Biochemist: The binder covers a largely helical, acidic face of the CdiI immunity protein domain-containing protein from Streptosporangiaceae, plus an adjoining loop.

The target: MEDYQRMIIGQMVERIDLYGSGEIPLPKLVEDIRGLFEAADPRELSIRDSFEEIWAELDAESELRTEPWAPPGLADDAHLREILRRLRSWIEWYGLAPSDP

The starting 80-residue minibinder: GREERIRERVRERARGLVAQARDAADPDERSRLIKRVRKRRDVIERMLEAMGFSPEQIEEILDLFDESIEEFIREVLEAQ

The predicted pose of the binder on its target:
């Protein structure tokens, strides 16, 4: 379980990096991060709530950039960078959280 | 037309949001779904404003989004 969870955390970081290098599009990042989080299946409400807050912002930002009817110019790259920074910080924090010894 | 296509997309987005819900019958998971819905609703509103829709048109489209969310939640709960 801990090894599985650690592997999932590593994959989350890898997905952010793949997005940053242009290898995957933002909607794929959003989907993969959610899927990896649910595969880790943390049970603590505070962990789930804090993840949801960040992920929901990322998901909404992805819609601004991908909806065919979205007007150009609404997306704010600085805002997206801040969301991604918060997401990476959250992942690192979660990876350092002790599995209950 | 454009408005009809937007309404179709709005219903499709509502379906996608509800389909992502882990367990809509669980109050905590429903609360998380509602937070996602609110953020997506704000995005839809911003896009409609930028496109120049009237406040009345925006309200109608956002009402459709809200109604679609409720409809799809009900469908998920009934399937369980």
């Amino acid at each position: 379980m801990e090894d599985y969870q650690r592997m999932i955390i590593g994959q989350m970081v890898e997905r952010i990096d793949l997005y940053g290098s242009g290898e995957i599009p933002l909607p794929k990042l959003v989907e993969d991060i959610r899927g990896l989080f649910e595969a880790a299946d943390p049970r603590e409400l505070s962990i789930r709530d804090s993840f949801e807050e960040i992920w929901a912002e990322l998901d909404a930002e992805s819609e601004l950039r991908t909806e065919p009817w979205a007007p150009p110019g609404l997306a704010d790259d600085a805002h997206l960078r801040e969301i991604l920074r918060r997401l990476r910080s959250w992942i690192e924090w979660y990876g350092l959280a002790p599995s209950d010894p | 037309g454009r408005e009809e296509r937007i309404r179709e997309r709005v219903r499709e987005r509502a379906r996608g949001l509800v389909a992502q819900a882990r367990d809509a019958a669980d109050p905590d998971e429903r609360s998380r779904l509602i937070k996602r819905v609110r953020k997506r609703r704000d995005v839809i509103e911003r896009m409609l404003e930028a496109m120049g829709f009237s406040p009345e048109q925006i309200e109608e489209i956002l009402d459709l989004f809200d109604e679609s969310i409720e409809e799809f939640i009900r469908e998920v709960l009934e399937a369980q």

How does it sit?

Structural biologist: Its second helix runs along the target's acidic residues toward the loop bearing Trp69 and Pro71, which its first helix also reaches. All structures and outcomes here are computed, with no experimental test behind them.

Biochemist: What comes of changing the binder's glutamine 20 to glutamate and leucine 48 to phenylalanine?

Structural biologist: Gln20 grazes the target's Trp55, and Leu48 rests against its Trp69. The pair is predicted to impair binding. No reliable arrangement emerges, so neither substitution can be singled out.

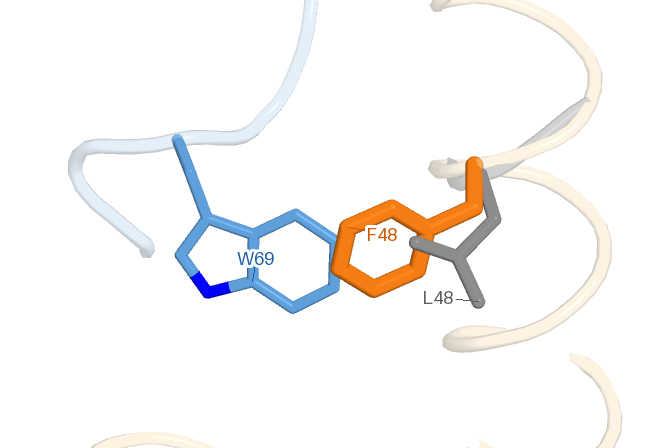
Leucine 48 to phenylalanine beside Trp69, with old side chains gray, new ones orange and target residues blue. Only one of the repeated predictions is pictured each time, with dashes for its possible hydrogen bonds; the discussion ignores those that don't recur across predictions.

Biochemist: And glutamate 29 to arginine?

Structural biologist: Glu29 forms a salt bridge with the target's Arg48. The reversal is a predicted loss. The binder's placement becomes uncertain, plausibly because attraction turns into repulsion.

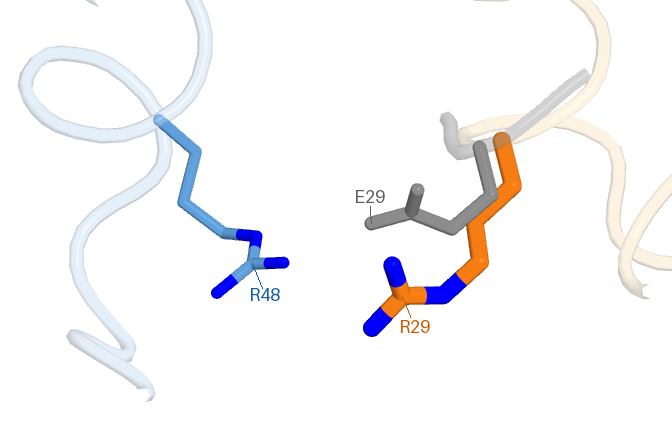
Glutamate 29 to arginine near the target's Arg48.

Biochemist: What about isoleucine 6 to leucine, lysine 39 to asparagine and valine 43 to threonine?

Structural biologist: On the target, Ile6 touches Trp69, Lys39 pairs with Glu53, and Val43 covers Ala60 and Leu64. The calculation disfavors this variant. It yields no dependable complex; threonine's hydroxyl may suit that nonpolar patch poorly.

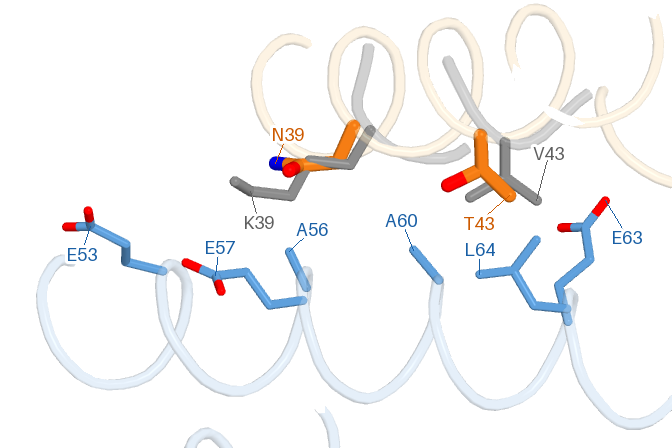
Lysine 39 to asparagine and valine 43 to threonine, with the target's Glu53, Ala60 and Leu64.

Biochemist: Methionine 51 to alanine?

Structural biologist: Met51 lies against the target's Trp69 and Pro71. Shortening it brings a predicted gain, and this becomes the working design. Alanine only brushes Pro71, so contacts don't explain the gain, though methionine may crowd the loop.

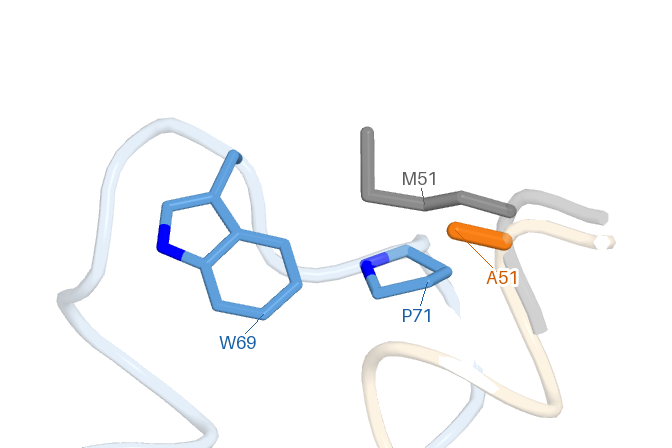
Methionine 51 to alanine beside the target's Trp69 and Pro71.

Biochemist: How does methionine 47 to phenylalanine fare?

Structural biologist: Met47 nestles among the target's Leu64, Glu67, Trp69, Ala70, Pro71 and Leu74. The variant is inferior by the score. The ring reaches Arg65 but leaves Glu67 and Pro71, while the binder's Arg22 loses its salt bridges. Perhaps the rigid ring shifts the binder in these surroundings.

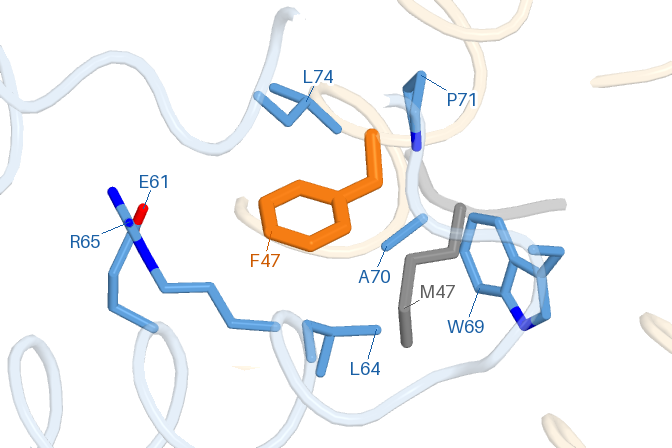
Methionine 47 to phenylalanine among the target's Leu64, Arg65 and Trp69.

Biochemist: Suppose we combine isoleucine 34 to methionine, arginine 40 to leucine and methionine 47 to tyrosine?

Structural biologist: Ile34 has no steady contact, Arg40 pairs with the target's Asp59 and Glu63, and Met47 sits by its loop. Together they give a predicted loss. Leu40 meets the target's Ala60 and Leu64, and Tyr47 hydrogen-bonds to its Glu61, but these apparently fail to offset lost salt bridges, again including those of the binder's Arg22.

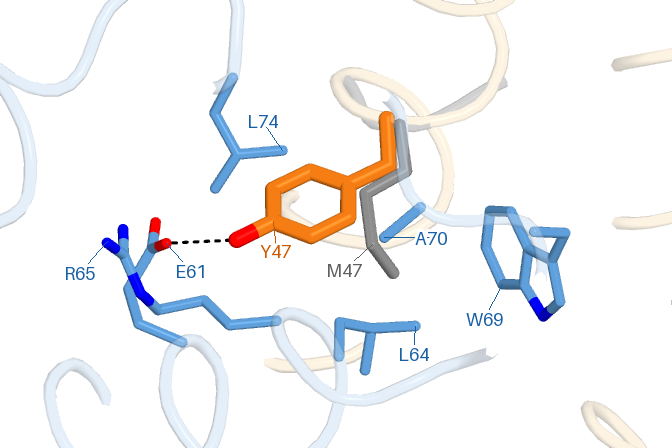
Methionine 47 to tyrosine near the target's Glu61, Leu64 and Trp69.

Biochemist: Then arginine 22 to lysine with methionine 47 to glutamate?

Structural biologist: Arg22 bridges to the target's Glu38 and Asp41, while Met47 occupies the mostly nonpolar niche. This is predicted to impair binding severely. No convincing fit remains; burying a carboxylate against an acidic target is a likely contributor.

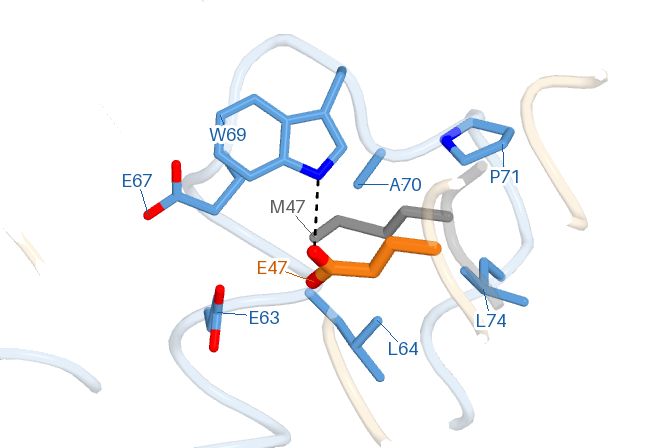
Methionine 47 to glutamate near the target's Leu64, Glu67 and Trp69.

Biochemist: What does arginine 40 to methionine do?

Structural biologist: It removes the salt bridges to the target's Asp59 and Glu63. The calculation is essentially indifferent, and the working design stays. Methionine still touches both residues, suggesting that nonpolar contact can stand in for the charge.

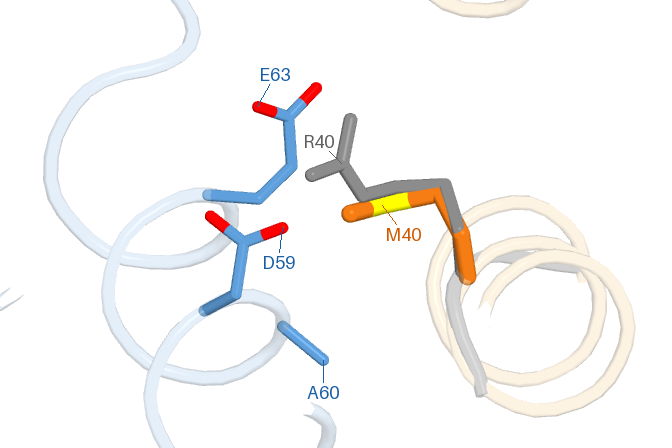
Arginine 40 to methionine beside the target's Asp59 and Glu63.

Biochemist: And valine 43 to alanine, methionine 47 to phenylalanine and leucine 48 to alanine together?

Structural biologist: Val43 touches the target's Ala60, Glu63 and Leu64, Met47 fills the niche, and Leu48 meets its Trp69. The trio is superior by the score and becomes the working design. Ala43 keeps Ala60 and Leu64, Ala48 skims Trp69, and Phe47 contacts the target's Glu61, Leu64, Arg65, Trp69 and Ala70. Since phenylalanine alone is disfavored, smaller neighbors may let the ring settle. The binder's Arg22 bridges vanish here too, so they seem dispensable.

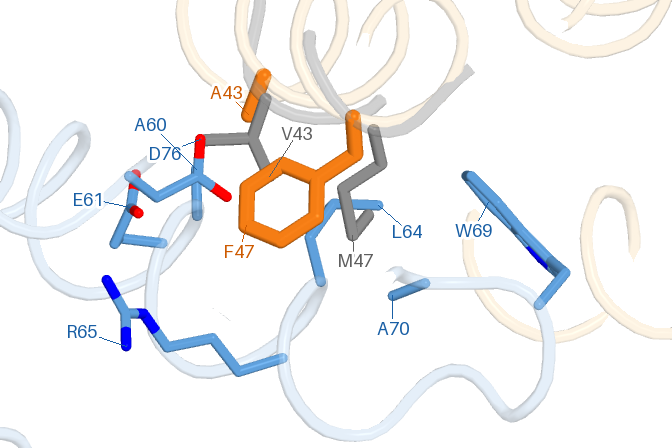
Methionine 47 to phenylalanine and valine 43 to alanine, with the target's Ala60, Leu64 and Trp69.

Biochemist: Arginine 36 to serine?

Structural biologist: Arg36 pairs with the target's Glu52 and lies along its Trp55 and Ala56. The predicted loss is large. The binder finds no trustworthy position, probably because serine supplies neither the charge nor the reach.

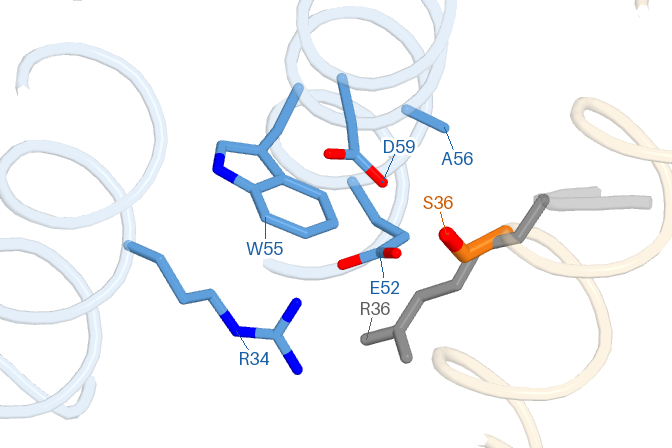
Arginine 36 to serine near the target's Glu52, Trp55 and Ala56.

Biochemist: What of arginine 40 to glutamate, alanine 43 to valine and alanine 50 to leucine?

Structural biologist: On the target, Arg40 pairs with Asp59, Ala43 touches Ala60 and Leu64, and Ala50 grazes Pro71. The calculation strongly disfavors the set. The complex is poorly defined, and either repulsion among acids or added bulk could be responsible.

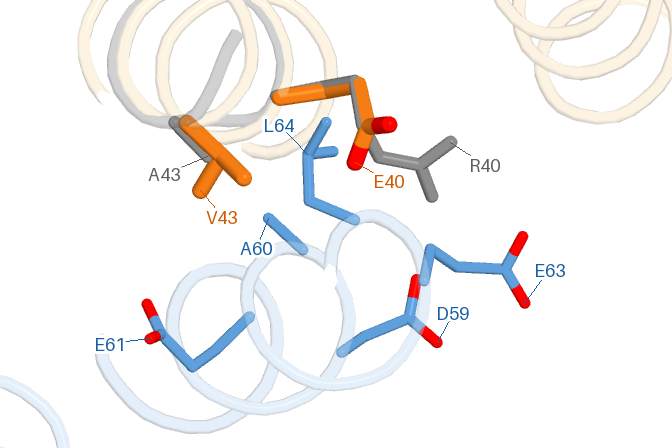
Arginine 40 to glutamate and alanine 43 to valine, with the target's Asp59, Ala60 and Leu64.

Biochemist: How about lysine 39 to asparagine, arginine 46 to phenylalanine and phenylalanine 53 to methionine?

Structural biologist: Lys39 pairs with the target's Glu53 and Glu57, Arg46 with its Glu61 and Asp76, and Phe53 touches its Trp69. The variant is far inferior by the score. Without a credible structure, the lost positive charges are only suspects.

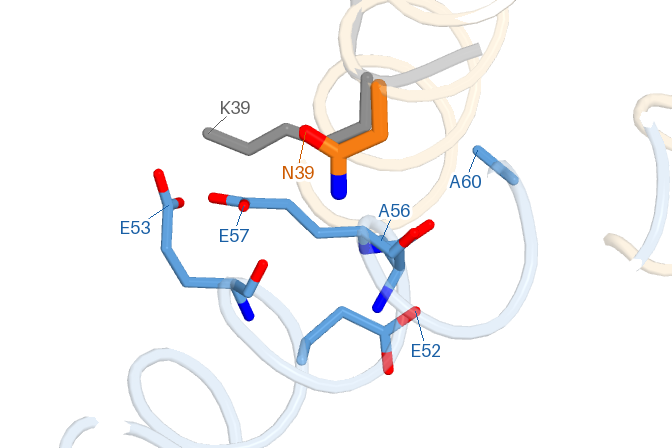
Lysine 39 to asparagine near the target's Glu53, Ala56 and Glu57.

Biochemist: Take arginine 13 to glutamate, arginine 32 to alanine and isoleucine 44 to methionine.

Structural biologist: Arg13 bridges to the target's Glu63 and Glu67, Arg32 to its Asp49, and Ile44 touches its Leu64. A large predicted loss follows. The placement is unresolved; putting an acid between two glutamates may contribute.

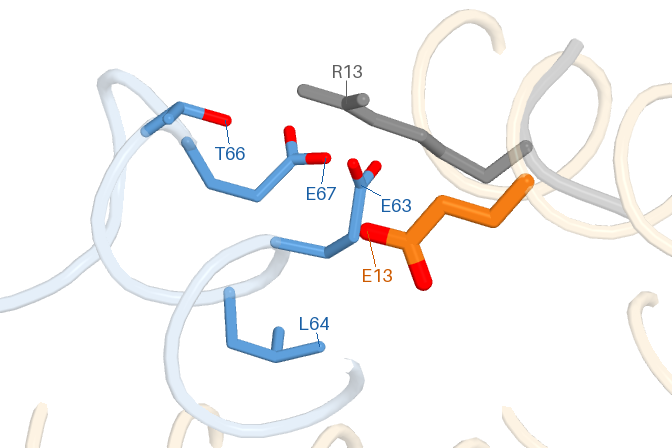
Arginine 13 to glutamate near the target's Glu63, Thr66 and Glu67.

Biochemist: Phenylalanine 47 to tryptophan?

Structural biologist: Phe47 spans the target's helix and loop, from Glu61 to Ala70. Tryptophan is predicted to impair binding greatly. It loses Glu61 and Arg65, and the binder's Ala43 and Ile44 part from the target's Leu64, as though the larger ring props the helices apart.

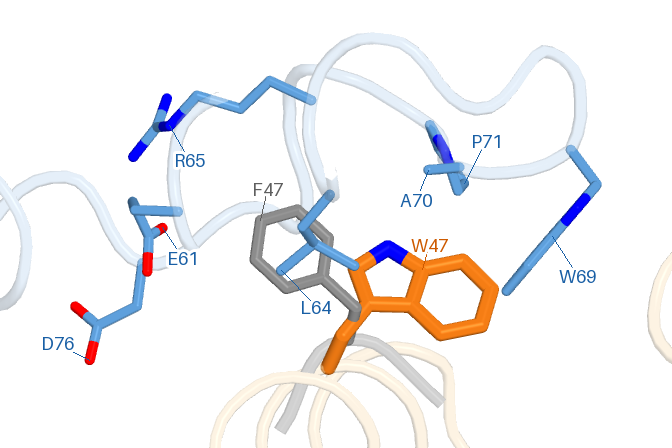
Phenylalanine 47 to tryptophan among the target's Leu64, Trp69 and Ala70.

Biochemist: And arginine 46 to glutamine?

Structural biologist: Besides pairing with the target's Glu61 and Asp76, Arg46 hydrogen-bonds to its His79. Glutamine is heavily disfavored by the calculation. No stable arrangement is predicted, presumably because a shorter, neutral side chain cannot sustain that network.

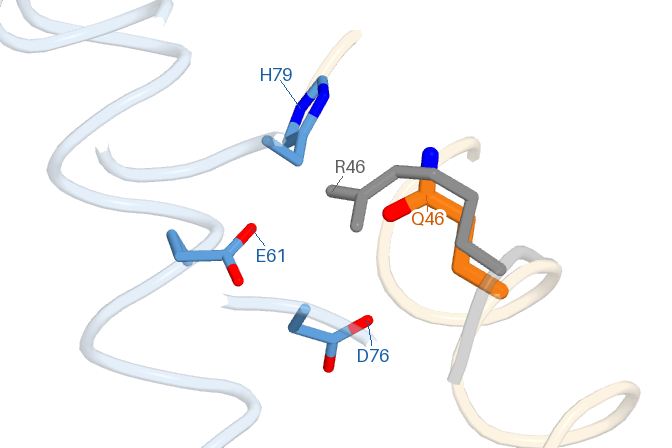
Arginine 46 to glutamine near the target's Glu61, Asp76 and His79.

Biochemist: What happens with alanine 43 to phenylalanine?

Structural biologist: Ala43 sits against the target's Ala60 and Leu64. The substitution produces a large predicted loss. The binder cannot be placed reliably, suggesting that the helices run too close for a ring.

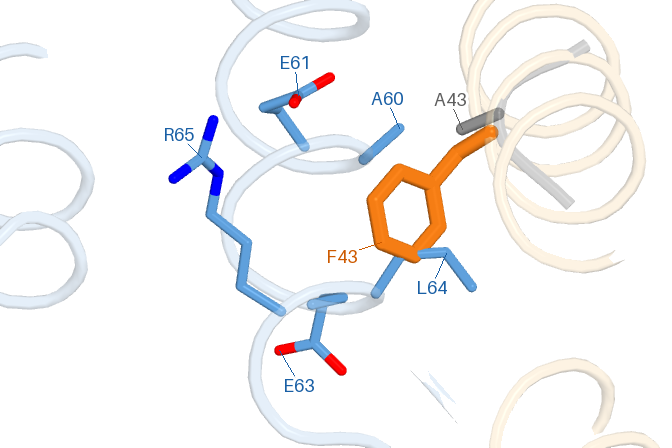
Alanine 43 to phenylalanine beside the target's Ala60 and Leu64.

Biochemist: Lysine 39 to alanine with arginine 40 to methionine?

Structural biologist: Lys39 pairs with the target's Glu53 and Glu57, and Arg40 with its Asp59. This variant is predicted to improve binding and is carried forward. On the target, Ala39 touches Ala56 and Glu57, Met40 covers Ala60 and Leu64, and Asp49 gains a salt bridge from the binder's Lys35. Snugger nonpolar contact may explain it. Met40 alone makes little difference in an earlier design, but neither substitution is isolated here.

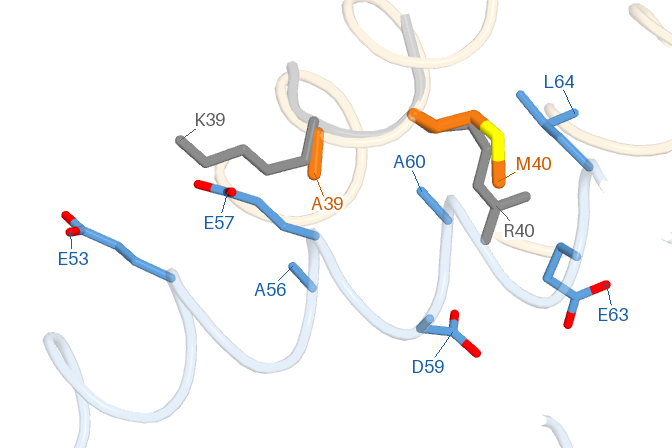
Lysine 39 to alanine and arginine 40 to methionine, with the target's Ala56, Glu57, Ala60 and Leu64.

Biochemist: Which design comes out best overall?

Structural biologist: That one, with Ala39, Met40, Ala43, Phe47, Ala48 and Ala51. It is far superior to the start by the score, and its modelled interface is confident.

Its sequence: GREERIRERVRERARGLVAQARDAADPDERSRLIKRVRAMRDAIERFAEAAGFSPEQIEEILDLFDESIEEFIREVLEAQ

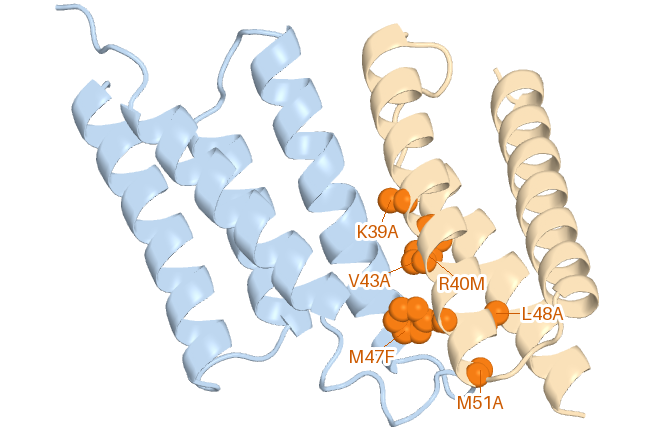
The final complex, with the target pale blue, the binder pale orange and side chains that differ from the start as orange spheres.

Biochemist: So what does this target want from a binder?

Structural biologist: The predictions favor a close-fitting nonpolar center flanked by positive charges. The binder's Met40, Ala43 and Ile44 cover the target's Leu64, and Phe47 reaches its Trp69 loop, favored when accompanied by alanines at 43 and 48. Small residues also suit binder positions 39 and 51.

Around that center, the calculations favor keeping Arg36 for the target's Glu52 and Arg46 for its Glu61 and His79. Arg13 facing the target's Glu63 and Glu67 has less direct support, and not every salt bridge appears necessary. They argue against a ring at binder position 43, tryptophan at 47, arginine at 29 and, on evidence from combined substitutions only, new acids facing this acidic surface.